# Fitting a helical minibinder to an endonuclease

This site on an endonuclease from Candidatus Deianiraea vastatrix poses a problem of hydrophobic fit. Its helices and loops are rich in phenylalanine and aliphatic side chains, with few polar groups to hold a partner in register.

Target sequence: MELHIFYCIMIKTSLFNKQHLKGLFGEIFVIMFYFITFHRLLYFRYQSKIGEMDLIFRKDKMIIFCEVKTRLGLKLDIDVIANSISFHQRQRLAKSCQNFISKSKRYKDFDYRIDLAIVNSFFRKPFIIKHFL

Starting binder, 78 residues: DEEAIKKLIKILVKFIKDAAKLREKYGDDEEKLKKIYKEFLEEVSEILDKHGIPKEIKEAYLDFLANMMQENLEEMKK

Predicted complex (target, then binder):
């Protein structure tokens, strides 16, 4: 079921430069964290006319949209990273999430939330801001 | 450094794929999942050794991963 996602990740891994590889690793590290906490990955880098969404999970009857920011540096302030996401970027993400739900026959009656996952070290679990939007 | 990141990505993807397949086929089987966790940790250890990571840093990282996986196993029992 999710094999297509993993195949795409493996192809991108062989083609990407160092900067893109750190971002990819951060996203996959977040996927592992959500999987371990019993979330099911539905989509990776979902494309829509409104915008791209990094990760889409399901847990029970809830859809979780997760935006991932990988900013390596143990001294980086989590609040500064979260606040660096502009009002317009937040609006586009929120609209993209609502559009996904409204167009989905399967998930249109699900509750949803939008999380921000900040990866500032690969030696610590991601910092999750639930209900970021 | 770049090559280490590529190898870690591949191992992490393999781990998620194997664990997801196990969950679909057998549900949450603690003993089979422990085996996958052990294999994953061994592969991470080998990569860190090959790239000259100091033993103390390697052991701290492996302990971090192991503790995270143990928390998952305890949640399964609830």
């Amino acid at each position: 079921m999710e094999l297509h996602i993993f195949y795409c990740i493996m192809i991108k891994t062989s083609l990407f430069n160092k900067q893109h590889l750190k971002g990819l690793f951060g996203e996959i590290f977040v996927i592992m964290f959500y999987f371990i906490t019993f979330h099911r990955l539905l989509y990776f880098r979902y494309q829509s006319k409104i915008g791209e969404m990094d990760l889409i999970f399901r847990k029970d009857k809830m859809i979780i949209f997760c935006e991932v920011k990988t900013r390596l540096g143990l001294k980086l302030d989590i609040d500064v990273i979260a606040n660096s996401i502009s009002f317009h970027q937040r609006q586009r993400l929120a609209k993209s999430c609502q559009n996904f739900i409204s167009k989905s026959k399967r998930y249109k009656d699900f509750d949803y939330r939008i999380d921000l996952a900040i990866v500032n070290s690969f030696f610590r679990k991601p910092f999750i801001i639930k209900h970021f939007l | 450094d770049e090559e280490a990141i590529k190898k870690l990505i591949k191992i992490l993807v393999k781990f998620i794929k194997d664990a997801a397949k196990l969950r679909e086929k057998y549900g949450d089987d603690e003993e089979k999942l422990k085996k996958i966790y052990k294999e994953f940790l061994e592969e991470v250890s080998e990569i860190l050794d090959k790239h000259g990571i100091p033993k103390e840093i390697k052991e701290a990282y492996l302990d971090f991963l192991a503790n995270m996986m143990q928390e998952n196993l305890e949640e399964m029992k609830k």

Every structure and binding outcome here came from computation rather than experiment. Each trial was built on, and compared with, the best design so far, called the working design.

## Trial 1: I9F+I16Y

With I9F+I16Y, the complex was predicted to be far less stable. Binder Ile9 had rested against target Thr13, Leu21, Leu24 and Phe25, and binder Ile16 against target Phe6, Ile31 and Met32. The variant could not be placed reliably, so crowding by either ring was only a possible explanation.

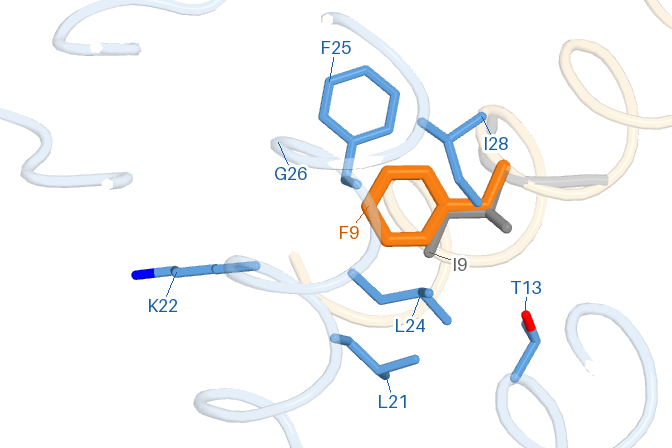
I9F, laid onto the earlier pose near target Leu21, Leu24 and Phe25, with the old side chain gray, the new one orange and target residues blue. Only one of the repeated predictions is pictured each time, with dashes for its possible hydrogen bonds; the text follows the consensus of the predictions, so the two can differ.

## Trial 2: E2A+I9M

As for E2A+I9M, predicted binding ended up far worse, and no dependable pose emerged. Alanine removed most of a side chain that had touched target Lys18 and Leu21, while flexible methionine may have fitted less snugly than branched isoleucine.

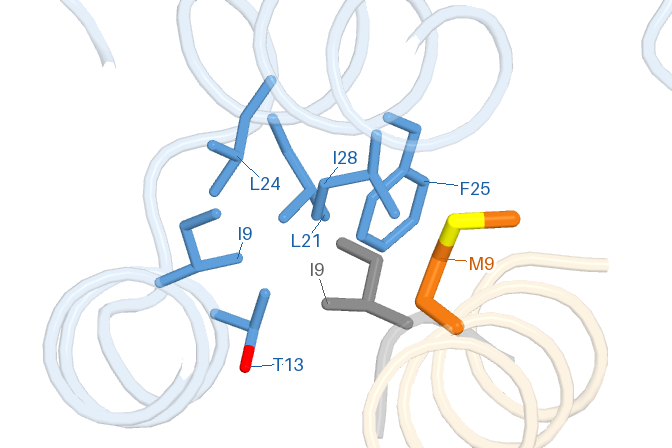
I9M beside target Thr13, Leu21, Leu24 and Phe25.

## Trial 3: V13A+N72G

Carrying V13A+N72G, the modelled complex appeared more stable, and both substitutions were kept. Binder Val13 had reached target Phe6, Ile9, Met10 and Ile28, whereas alanine met only Phe6. Binder Gly72 lost asparagine's hydrogen bond to the target Ile36 backbone. Neither loss explained the improvement.

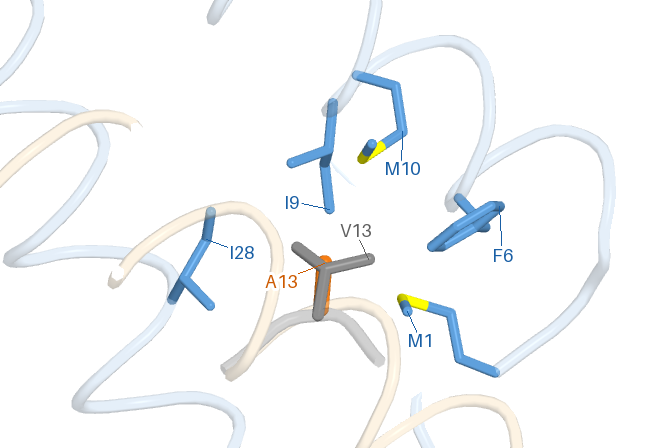
V13A beside target Phe6, Ile9, Met10 and Ile28.

## Trial 4: L12I

When L12I was assessed, the binder was predicted to outperform the working design, and replaced it. Isoleucine kept leucine's partners, target Phe25, Ile28 and Met32. Binder Ile9 traded target Leu21 for Ile28, and binder Ile16 gained target Ile28 and Phe35. Branching nearer the backbone may have seated the binder's first helix better.

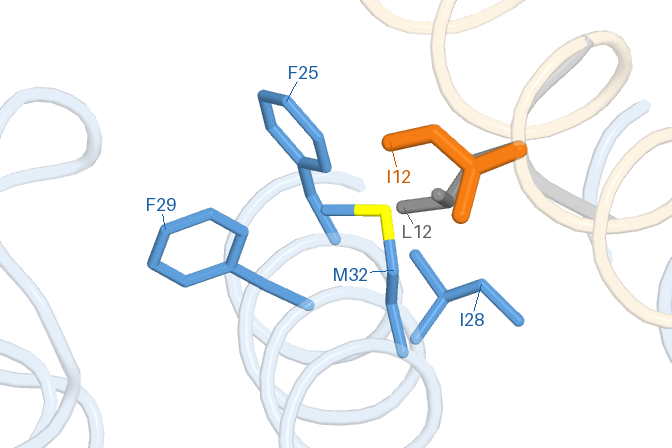
L12I among target Phe25, Ile28, Phe29 and Met32.

## Trial 5: I12W+F15L

Once the binder acquired I12W+F15L, the complex was expected to be far less stable. Binder Trp12 added target Phe29, and binder Leu15 still met target Met32, but binder Ile16 lost target Ile28 and Phe35. The bulky indole may have propped the helix away, although the smaller leucine could also have contributed.

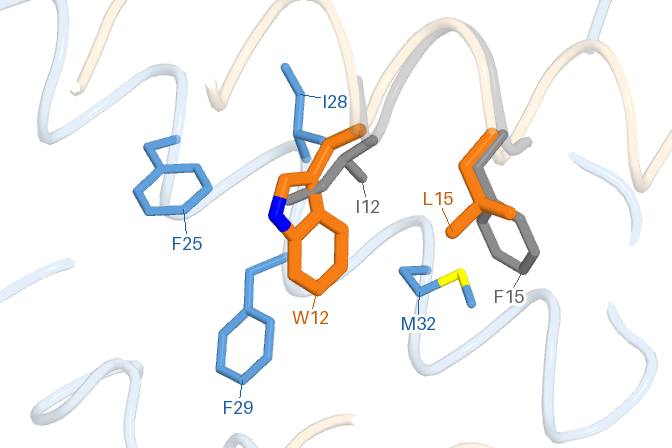
I12W+F15L beside target Phe25, Ile28, Phe29 and Met32.

## Trial 6: K6T+I16Q+R23Y

With K6T+I16Q+R23Y, computed binding came out far worse, without a trustworthy pose. Binder Lys6 had lain along target Thr13 and Leu21, and binder Arg23 had hydrogen-bonded to the target Phe35 backbone. Binder Ile16 had sat among target Met1, Ile28, Ile31, Met32 and Phe35, where burying a polar amide was plausibly costly.

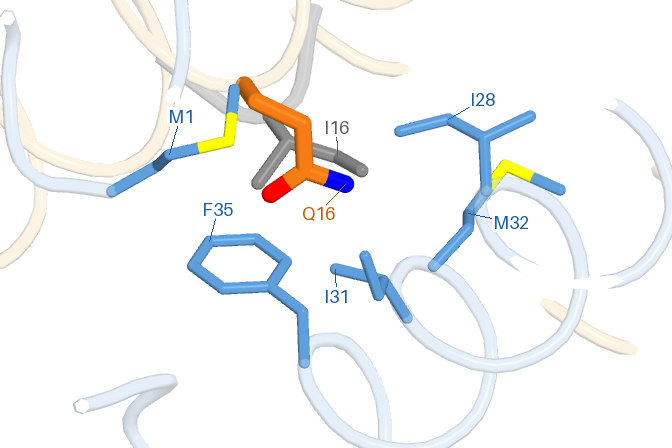
I16Q, laid onto the earlier pose near target Ile28, Ile31, Met32 and Phe35.

## Trial 7: A4F+R23Q

The complex carrying A4F+R23Q appeared more stable in the prediction, and both were carried forward. Binder Gln23 stayed against target Phe35, but its hydrogen bond went to the backbone of target His39 instead. Binder position 4 made no lasting contact before or after. Elsewhere, binder Tyr37 reached target Ile36 and binder Tyr61 bonded to the target Phe122 backbone, so the benefit may have been indirect.

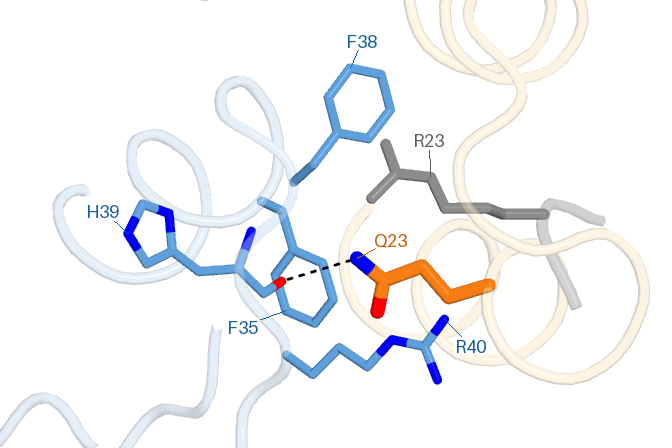
R23Q beside target Phe35, Phe38, His39 and Arg40.

## Trial 8: E2I+F40R

Assessed with E2I+F40R, the binder was predicted to fall far short of the working design. Binder Ile2 still touched target Lys18 and Leu21, though without glutamate's charge to complement the lysine. In the binder's second helix, Arg40 lost phenylalanine's contact with target Met32, and its charge probably suited that nonpolar setting poorly.

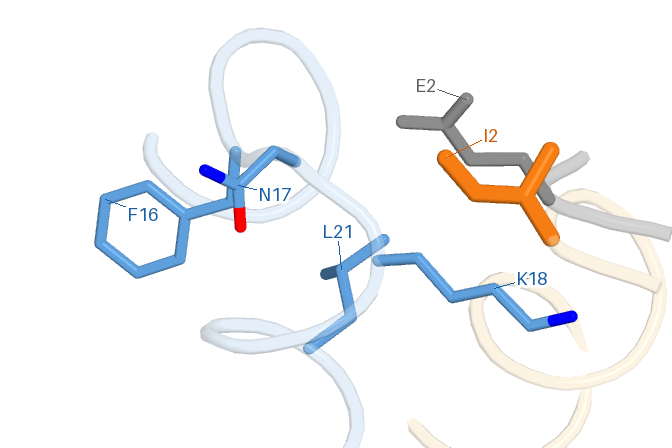
E2I beside target Lys18 and Leu21.

## Trial 9: I12L+F40Q+Y61A

Given I12L+F40Q+Y61A, the complex was computed to be less stable. Binder Leu12 added target Phe29 but undid a favorable substitution. Binder Gln40 lost target Met32, while Ala61, in the binder's third helix, kept target Phe123 but lost tyrosine's hydrogen bond to target Phe122. Any of these could have contributed.

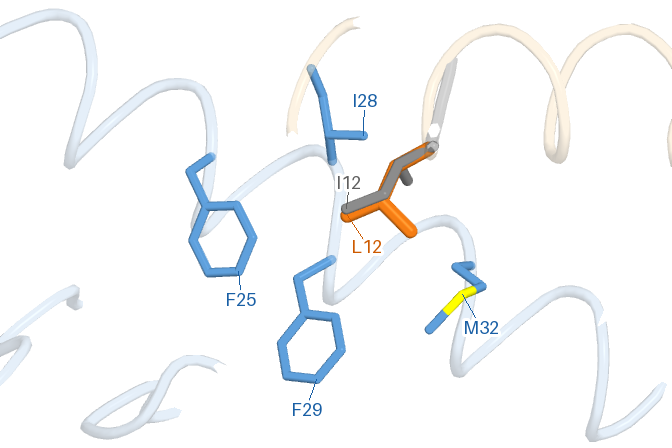
I12L among target Phe25, Ile28, Phe29 and Met32.

## Trial 10: D1S

As for D1S, predicted binding stayed about the same, and the substitution was not kept. Binder Asp1 only grazed target Lys18 in the working design and serine found no regular partner, suggesting that the chain's tip contributed little.

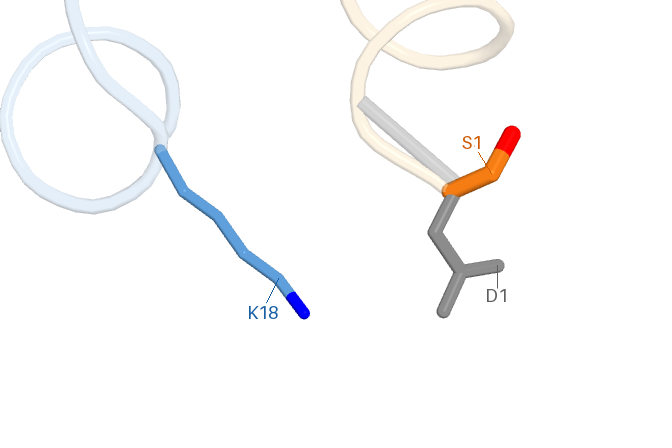
D1S near target Lys18.

## Trial 11: L8Y+A13I+Q23E

Carrying L8Y+A13I+Q23E, the modelled complex appeared more stable, and this became the working design. Binder Tyr8 kept target Phe25 and reached target Phe122, hydrogen-bonding to its backbone. Binder Ile13 added target Ile9 and Met10 to Phe6, and binder Glu23 exchanged glutamine's contacts for a salt bridge with target Arg40.

The pose also shifted, bringing binder Phe4 and Ile5 against target Phe122 and moving binder Ile12 from target Phe25 to Phe29. Each new side chain suited its partners, but their contributions could not be separated.

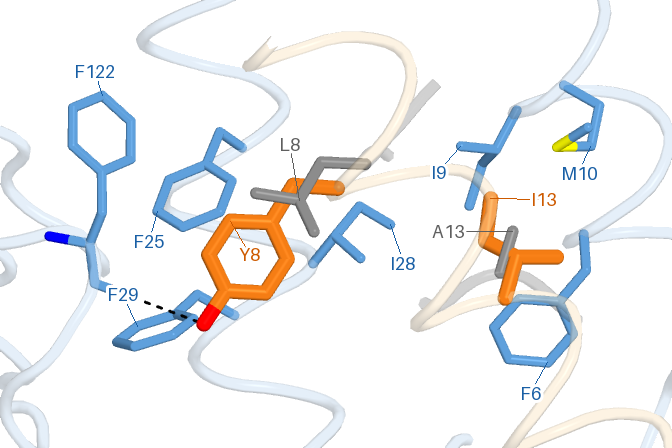
L8Y+A13I with target Phe6, Ile9, Met10, Phe25 and Phe122.

## Trial 12: Y8L+F64Y

On assessment of Y8L+F64Y, the binder underperformed the working design in the prediction. Binder Leu8 still touched target Phe25 and Phe122 but lacked tyrosine's hydrogen bond. At binder position 64, tyrosine kept target Lys125 and lost target Phe33. Either the missing bond or the lost aromatic contact could have mattered.

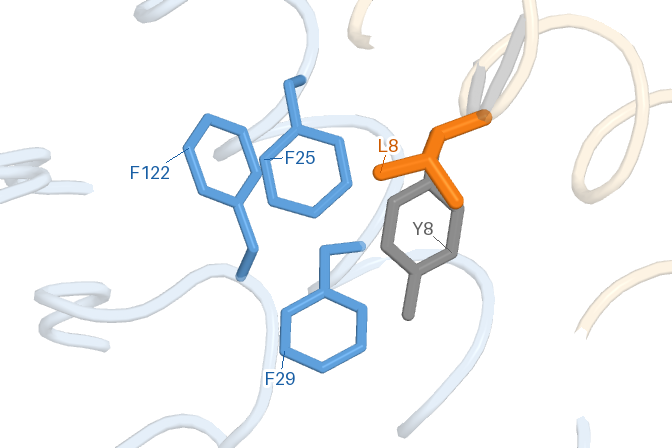
Y8L beside target Phe25, Phe29 and Phe122.

## Trial 13: M68F

With M68F, the complex was expected to be about as stable as before, so methionine stayed. Binder Phe68 retained target Phe33 and Ile36 and added Thr37 and Lys125. The position seemed to accept either hydrophobic side chain, with no clear reward for the wider reach.

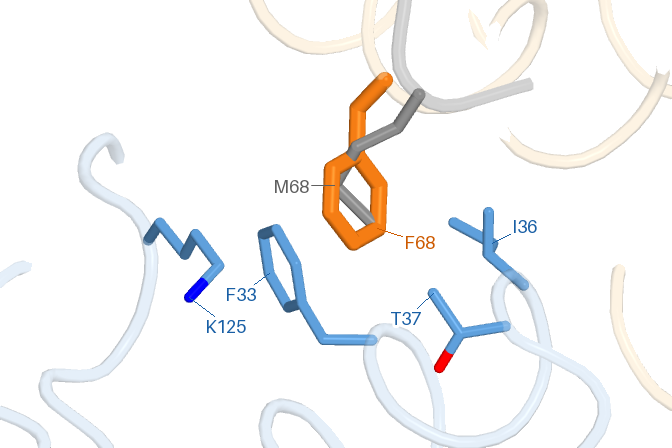
M68F beside target Phe33, Ile36, Thr37 and Lys125.

## Trial 14: K6E+I9N

As for K6E+I9N, the binder was predicted to bind far worse and could not be positioned with confidence. Binder Ile9 had been nestled among target Thr13, Leu24, Phe25 and Ile28, a largely nonpolar patch unlikely to compensate asparagine for shedding water. Glutamate also shortened the side chain facing target Thr13 and Leu21 and reversed its charge.

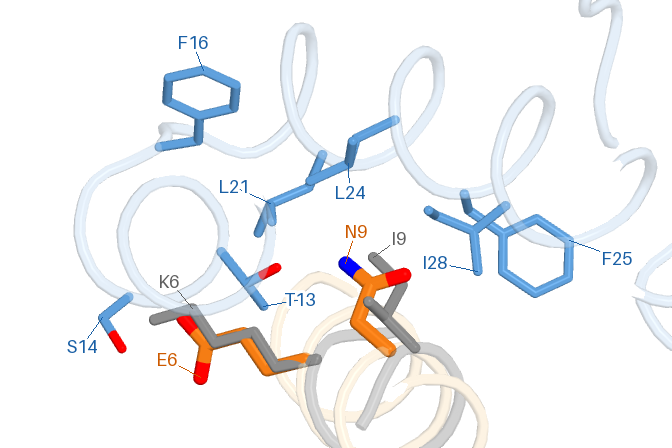
K6E+I9N, laid onto the earlier pose near target Thr13, Leu21, Leu24 and Phe25.

## Trial 15: I5W

Carrying I5W, the computed complex appeared far less stable. Binder Ile5 had bridged target Leu21 and Phe122; tryptophan kept Phe122 but swapped Leu21 for Phe25. Binder Glu2 lost its hydrogen bond to the target Lys18 backbone, and binder Phe4 and Lys6 lost target Phe122 and Thr13, respectively. The large ring probably unseated the start of the helix.

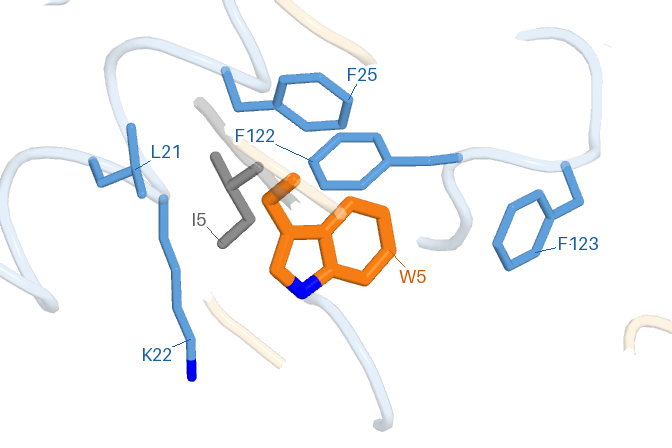
I5W among target Leu21, Phe25 and Phe122.

## Trial 16: K6A+F40M+I57V

When K6A+F40M+I57V was assessed, the binder was predicted to underperform the working design. Binder Met40 and Val57 kept their respective partners, target Met32 and Phe123. Binder Ala6 lost target Thr13 and scarcely reached Leu21, suggesting a role for lysine's long hydrocarbon stem, though that substitution was not isolated.

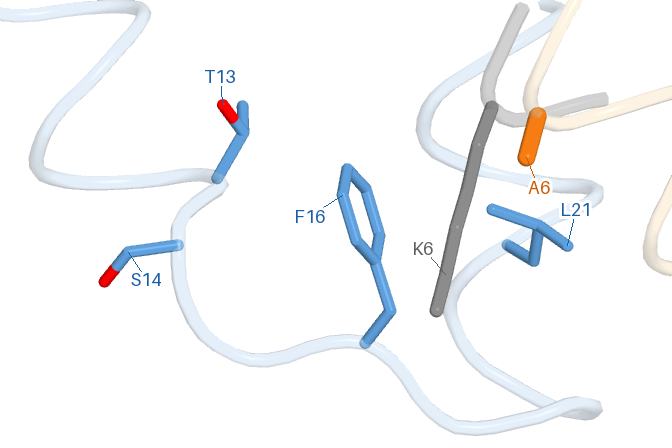
K6A beside target Thr13 and Leu21.

## The final design and what the predictions favored

The best design came from trial 11 and was predicted to bind far better than the start, with a confidently modelled interface. It carried A4F+L8Y+L12I+V13I+R23E+N72G.

Final sequence: DEEFIKKYIKIIIKFIKDAAKLEEKYGDDEEKLKKIYKEFLEEVSEILDKHGIPKEIKEAYLDFLANMMQEGLEEMKK

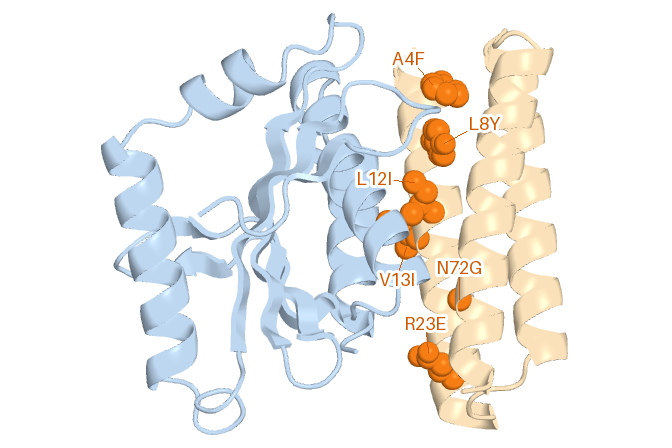
The final complex, with the target pale blue, the binder pale orange and side chains that differ from the start as orange spheres.

The predictions favored a stripe of branched aliphatic side chains on the binder's first helix. Binder Ile5, Ile9, Ile12, Ile13 and Ile16 covered the target's nonpolar surface from Phe6 to Phe35. Single substitutions supported isoleucine over leucine at 12 and over tryptophan at 5. Position 13 seemed more permissive, since both alanine and isoleucine appeared in improved designs.

Around that stripe, the favored binder had Tyr8 hydrogen-bonded to target Phe122, Glu23 paired with target Arg40, and Lys6 along target Thr13 and Leu21. Binder Phe40, Tyr61 and Phe64 supplied aromatic contacts with target Met32, Phe123 and Phe33. These preferences all rested on combined substitutions.

The predictions argued against tryptophan at binder position 5. Less directly, they also discouraged tryptophan at 12, polar residues at 40, methionine at 9, and aromatic or polar replacements for the isoleucines at 9 and 16.